# Editing a nanobody against a DUF6894 domain-containing protein

A tyrosine on a strand of the target, touched by two loops of the starting nanobody, was the landmark of this binding site. The target was a DUF6894 domain-containing protein from the Rhizobium/Agrobacterium group.

Target sequence: MAHYYFDVFNDGALYGPVAMELEGREAVEREAHRILSDMARDDLLGRDAMSIVLEVRDQRGQSVFVGSVTFVSRWLDRRSDVVSHLS

Starting nanobody (VHH): QVQLQESGGGLVQAGGSLRLSCAAAGRTRGILAMGWFRQAPGKEREFVGTMNFIEREAYYADSVKGRFIISRDNAKNTVYLQMNSLKPEDTAVYYCAARLGSRDLNNTYDYWGQGTQVTVSS

A model of the two together, with the target as the first chain:
Amino acid sequence: MAHYYFDVFNDGALYGPVAMELEGREAVEREAHRILSDMARDDLLGRDAMSIVLEVRDQRGQSVFVGSVTFVSRWLDRRSDVVSHLS
Amino acid sequence: QVQLQESGGGLVQAGGSLRLSCAAAGRTRGILAMGWFRQAPGKEREFVGTMNFIEREAYYADSVKGRFIISRDNAKNTVYLQMNSLKPEDTAVYYCAARLGSRDLNNTYDYWGQGTQVTVSS
Repeated sequence: MAHYYFDVFNDGALYGPVAMELEGREAVEREAHRILSDMARDDLLGRDAMSIVLEVRDQRGQSVFVGSVTFVSRWLDRRSDVVSHLS
Repeated sequence: QVQLQESGGGLVQAGGSLRLSCAAAGRTRGILAMGWFRQAPGKEREFVGTMNFIEREAYYADSVKGRFIISRDNAKNTVYLQMNSLKPEDTAVYYCAARLGSRDLNNTYDYWGQGTQVTVSS
């Protein structure tokens, strides 16, 4: 068991630090995946784009894990976009 | 700026239940945790419970543990306080508070609601 500090950056807003006591790298990854999934699910509602970066530091303050989720979408113009590229 | 608005207070008999709501509005991005405090007349404000939005776990004061439950609406910036098995000692003004994320390690609440009265009659 060691202490880890989680910071989550969602489109520039900081959510953290959150301290967690975890048993090694596998547990850190599991919590990171859960947090990224939770925030992505909550943040996607009605949006074309979102960006989440998660950083984990150990007790010495060293970054030991980084993960991110990025979503980008847009509606395409139908016939006019296709025709101009083919012409 | 964050604005917090509590609702759901009222008069209830001992042993009864109430559910308080706190809606956050304004610049709500970066709210890391929301919590509940209460203040009875002539007493200091006391901690009731808090929920961290990253861990998704709640902490409670010993005096309410097992009787009060904090929950969050995932799609809204709203937290709830379900108060069960109410006692006359629970009579107080209940305040919602929010803490923003910060590189500082202090557990300070940056924004406060105006409060809602809960009165438990014997």

All structures and binding effects described here were computed, not measured. Residues are numbered sequentially along each chain, rather than by an antibody scheme.

Of the binder's three binding loops, CDR1 lay against that tyrosine, target Tyr15. CDR2 reached between it and a target helix, while CDR3 ran beside target Leu14, Gly16 and Pro17. Each variant was built from the best design so far, called the parent.

## R29W and G30W

In CDR1, binder Arg29 rested on target Asn10 and hydrogen-bonded to its backbone, while the backbone of binder Gly30 bonded to target Tyr15. Engineered into the parent, the two tryptophans greatly loosened predicted binding. No reliable complex emerged. Two bulky rings may have crowded the loop, though neither was tested alone.

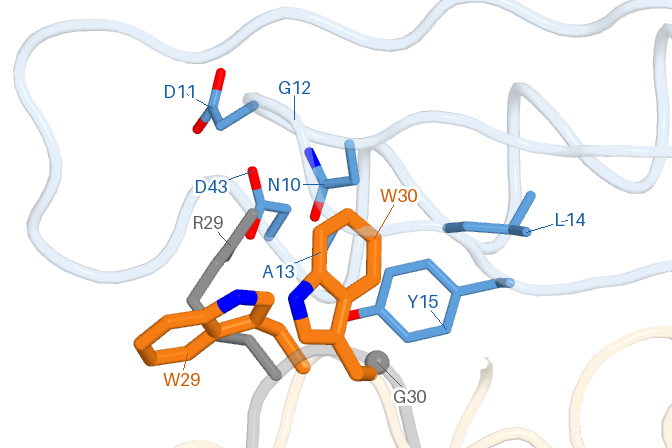
R29W and G30W overlaid on the parent's pose near target Asn10 and Tyr15, with old side chains gray, new ones orange and target residues blue. Throughout, dashed lines are the polar contacts of just the one model drawn; a bond that most other predictions lack is treated as absent in the text.

## R29L and I54F

This variant replaced binder Arg29, beside target Asn10, and CDR2's Ile54, which nestled among target Val8, Tyr15, Val18, Ile35 and Met39. With both edits, the modelled hold on the target loosened sharply. The binder's placement became uncertain. Leucine cannot make a side-chain hydrogen bond, and phenylalanine may have been too large for the hydrophobic patch.

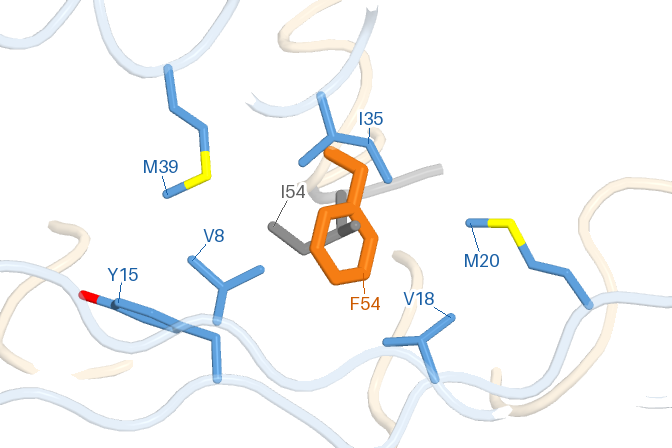
I54F among target Val8, Tyr15, Val18 and Ile35.

## G30P and D104V

Binder Gly30 bonded to target Tyr15, whereas CDR3's Asp104 had no lasting contact. Predicted affinity was greatly diminished versus the parent, with no dependable binding geometry. Proline restricts the backbone and lacks an amide hydrogen, making it the likelier cause, although this pair could not separate the edits.

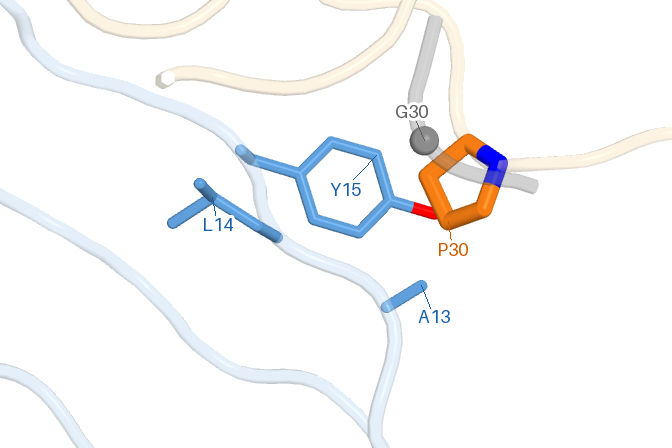
G30P overlaid on the parent's pose beside target Ala13, Leu14 and Tyr15.

## G101R

Gly101 in CDR3 only grazed target Leu14 and Gly16. The computed effect of arginine was strongly unfavorable, and the binder found no convincing position. A glycine with little contact may still matter because it leaves room for a close approach.

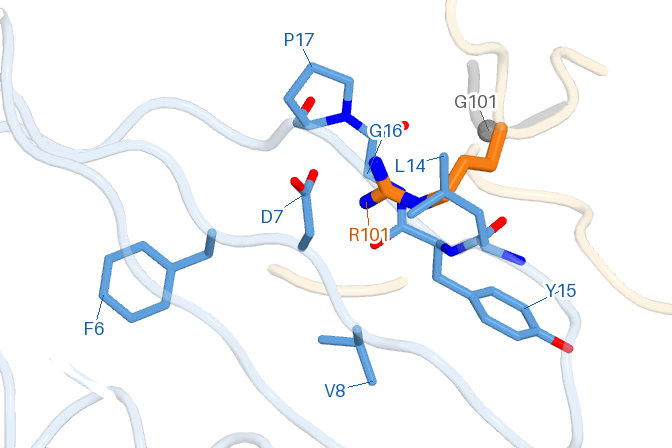
G101R overlaid on the parent's pose near target Leu14, Tyr15 and Gly16.

## R29Y and E55M

Binder Arg29 bonded to target Asn10, and CDR2's Glu55 leaned on target Val18. This variant's predicted affinity was far lower than the parent's. There was no trustworthy structure to interpret, but losing the arginine's hydrogen bond may have contributed.

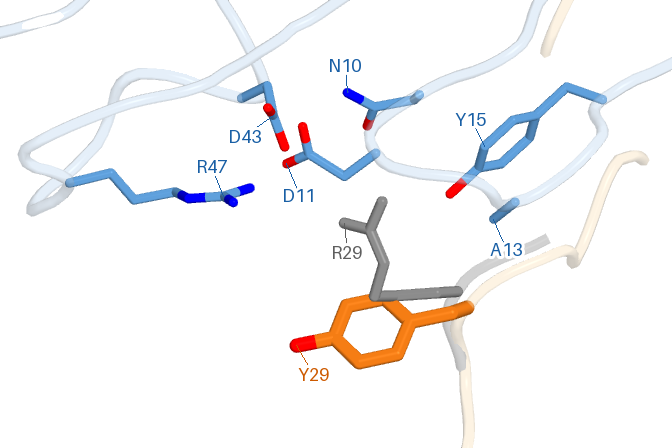
R29Y overlaid on the parent's pose near target Asn10, Asp43 and Arg47.

## I54V

Binder Ile54 sat in the hydrophobic patch, with its backbone bonded to target Arg34. Trimming it by one carbon tightened predicted binding, and I54V was carried forward.

Val54 kept target Tyr15, Val18 and Ile35 but gave up Val8 and Met39. The backbone bond to target Arg34 now came from binder Glu55. A smaller branched side chain may have let the loop settle more comfortably, so more contacts need not mean a better fit.

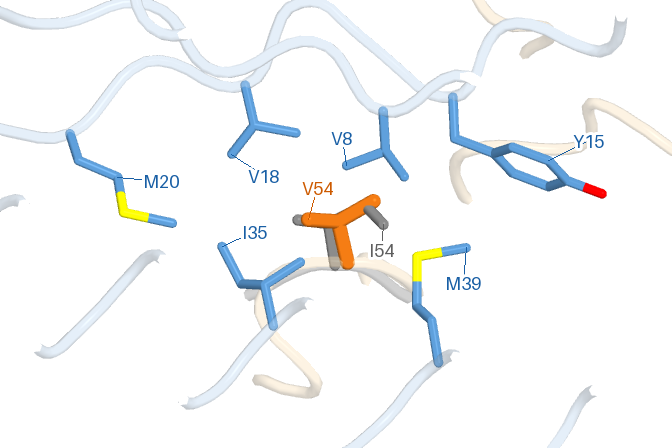
I54V among target Tyr15, Val18, Ile35 and Met39.

## G30S and L32N

In CDR1, Gly30 bonded to target Tyr15, and Leu32 covered target Tyr15 and Gly16. With these polar replacements, the predicted hold weakened greatly, leaving no well-defined complex. Either lost backbone freedom or lost nonpolar contact with the tyrosine could have been responsible.

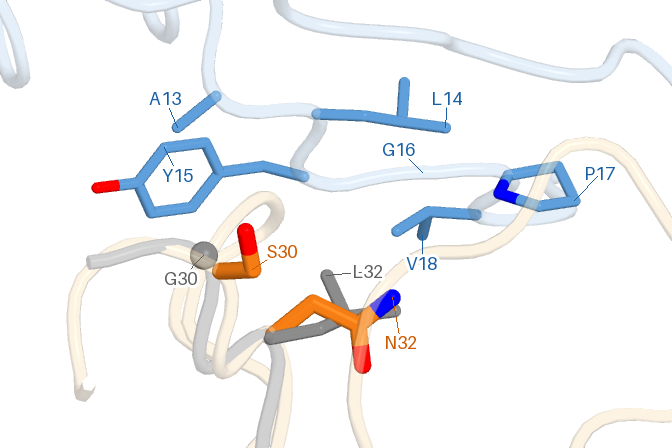
G30S and L32N beside target Leu14, Tyr15 and Gly16.

## R56S

CDR2's Arg56 lay against target Asp38 and formed a salt bridge with Asp42, close to the target's like-charged Arg41. Expected affinity fell far below the parent's, and the binder could not be placed reliably. Serine is short and neutral, so losing the bridge to the helix was a plausible cause.

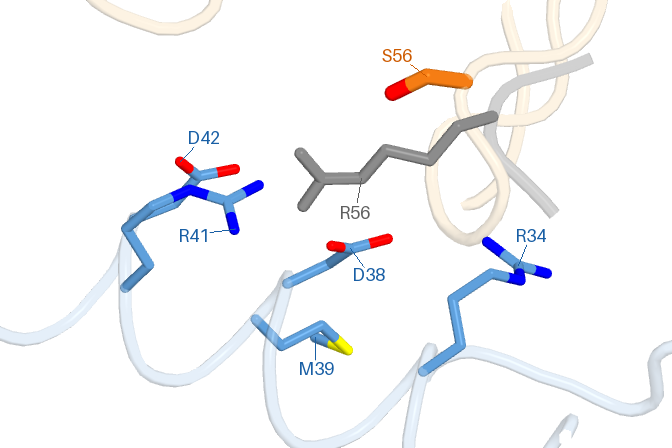
R56S overlaid on the parent's pose near target Asp38, Arg41 and Asp42.

## L105I

CDR3's Leu105 had touched target Pro17 at the start but had no stable contact in this parent. The edit was neutral for predicted binding and was not kept. Ile105 did reach Pro17, apparently to little benefit.

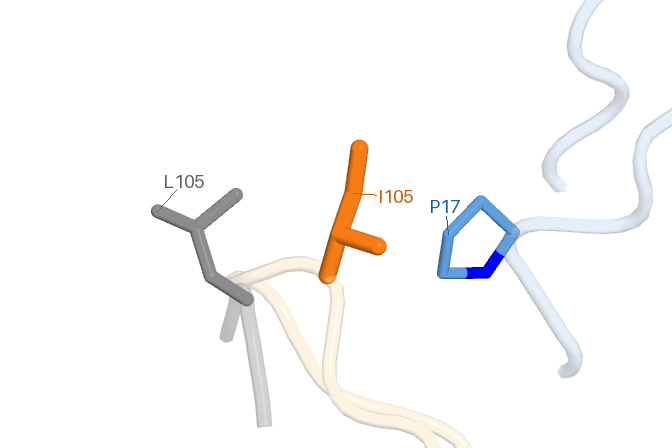
L105I beside target Pro17.

## E55L and L100K

Binder Glu55 touched target Val18 and bonded through its backbone to target Arg34, while CDR3's Leu100 had no persistent partner. The variant's predicted affinity was higher, and both edits joined the parent.

Leu55 kept those contacts and added target Met20, whereas Lys100 made no steady contact. Elsewhere, binder Arg56 gained a bond to the backbone of target Asp38, and binder Arg29 gained contact with target Ala13 but lost a salt bridge to Asp43. Leucine plausibly suited this nonpolar surface better than glutamate, but its contribution was not isolated.

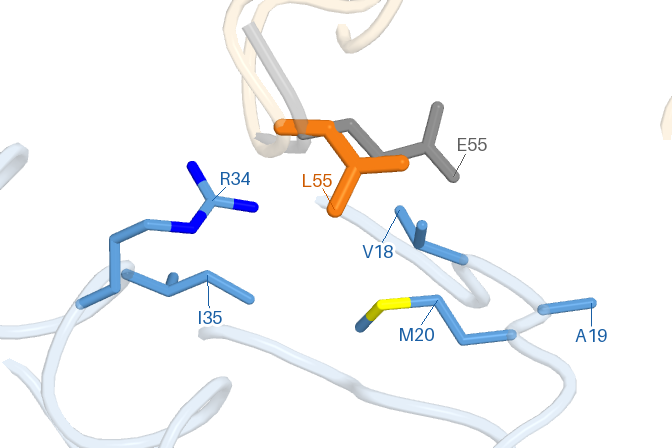
E55L near target Val18, Met20 and Arg34.

## G30P

Binder Gly30 still made its backbone bond to target Tyr15. Introduced alone into the parent, proline severely loosened modelled binding, and no credible pose remained. Proline was thus sufficient to do the damage here, probably by distorting the backbone that met the tyrosine.

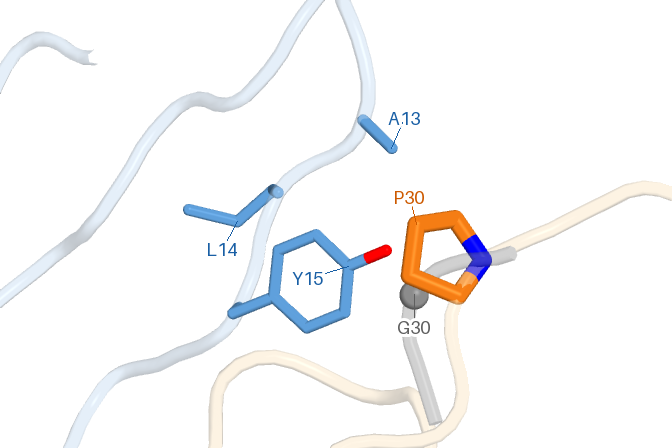
G30P superimposed on the parent's pose near target Ala13, Leu14 and Tyr15.

## N107D

Asn107 in CDR3 had no regular contact with the target. With N107D, the predicted hold was essentially unchanged, and the parent stayed. Aspartate also found no partner, which may explain why the added charge mattered little.

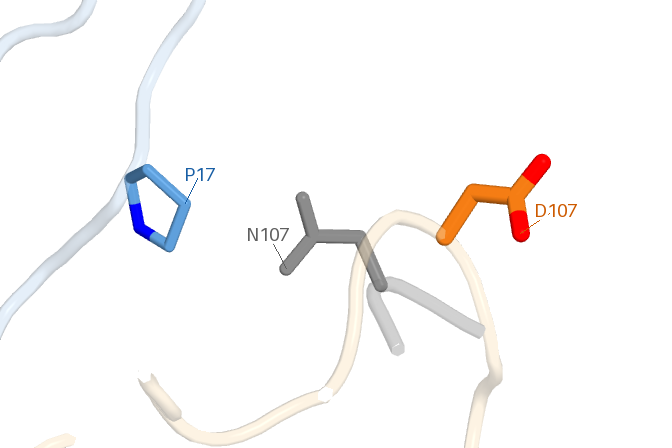
N107D near target Pro17.

## R56K and N107S

Binder Arg56 touched target Asp38, bonded to its backbone and bridged to Asp42, while binder Asn107 remained unengaged. Predicted affinity improved over the parent, and both edits were carried forward.

Lys56 let go of target Asp38 but kept the Asp42 bridge, still near Arg41. Ser107 brushed target Gly16 and Pro17. Elsewhere, binder Leu55 reached target Ile35, binder Arg99 bonded to the backbone of target Pro17, and binder Arg103 gained a salt bridge to target Asp7. The benefit may have come from this wider settling and could not be assigned to either edit.

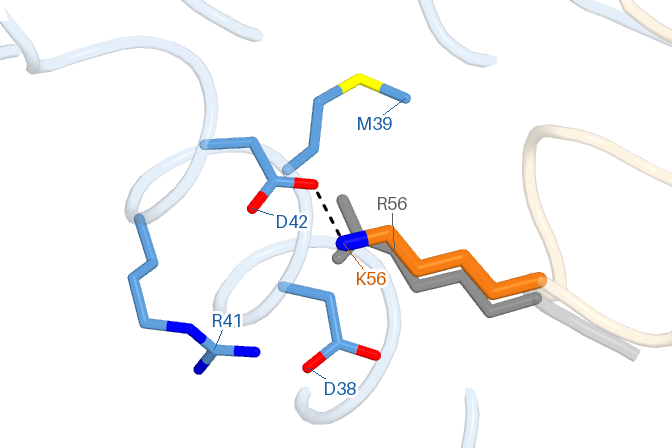
R56K beside target Asp38, Arg41 and Asp42.

## G101M and R103N

Binder Gly101 skimmed target Leu14 and Gly16. Its CDR3 neighbor Arg103 bridged to the target's Asp7 and Glu55, lay against target Leu14 and the like-charged Arg57, and made a backbone bond to the latter. The pair was highly unfavorable for predicted binding and gave no reliable arrangement. Lost salt bridges, crowding at position 101 as suspected for G101R, or both could explain this.

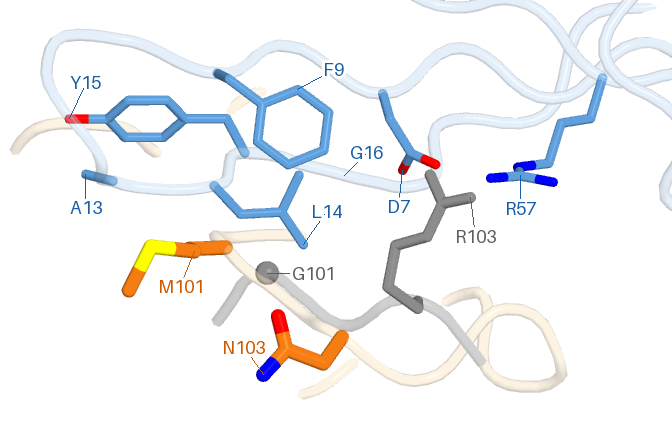
G101M and R103N near target Asp7, Leu14, Gly16 and Arg57.

## R99K

CDR3's Arg99 hydrogen-bonded to the backbone of target Pro17. The lysine variant's computed affinity was far lower, and its position on the target was unresolved. Since the charge was preserved, arginine's reach or its flat hydrogen-bonding group probably mattered.

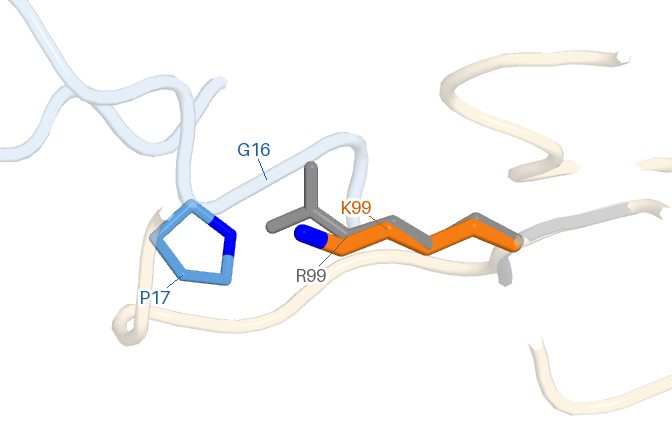
R99K overlaid on the parent's pose beside target Gly16 and Pro17.

## L32S and R99N

Binder Leu32 rested on target Tyr15 and Gly16, and binder Arg99 held the backbone of target Pro17. Built into the parent, these edits loosened predicted binding and were not kept.

Ser32 still touched target Tyr15 and bonded to the Gly16 backbone, but Asn99 had no lasting partner. Binder Val54 regained target Tyr15, while binder Leu105 lost contact with target Arg57. The new contacts apparently did not repay the losses. They did not explain why this pair cost less than R99K alone.

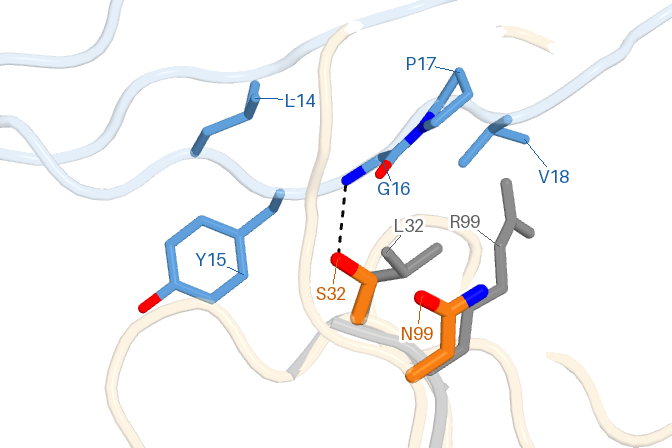
L32S and R99N near target Tyr15, Gly16 and Pro17.

## The resulting design

The best design carried I54V, E55L, R56K, L100K and N107S. It was predicted to bind far better than the start, with a confidently modelled interface.

Final sequence: QVQLQESGGGLVQAGGSLRLSCAAAGRTRGILAMGWFRQAPGKEREFVGTMNFVLKEAYYADSVKGRFIISRDNAKNTVYLQMNSLKPEDTAVYYCAARKGSRDLNSTYDYWGQGTQVTVSS

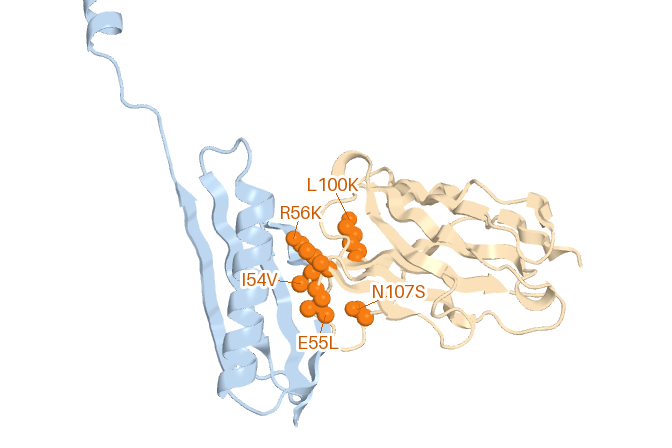
The whole final complex, with the target pale blue, the binder pale orange and side chains that differ from the start as orange spheres.

## What this target wants from a binder

In CDR1, the predictions favored keeping Gly30 and Leu32 against target Tyr15, and Arg29 at target Asn10, although positions 29 and 32 were changed only in pairs. In CDR2, they favored a small branched valine at 54 and a nonpolar leucine at 55 for the patch around target Val18, Met20 and Ile35. A long, positive side chain at 56 suited target Asp42.

In CDR3, they favored arginine specifically at 99 for the backbone of target Pro17, and glycine at 101, next to the backbone bond between binder Ser102 and target Gly16. Arg103 supplied salt bridges to the target's Asp7 and Glu55. Binder positions 100, 105 and 107 tolerated the edits tried.

The predictions argued against proline at 30, a short neutral residue at 56, long side chains at 101 and, less certainly, aromatic bulk at 29, 30 or 54. Even a conservative edit depended on its setting: lysine could stand in for arginine at a salt bridge, but not at the backbone contact made by position 99.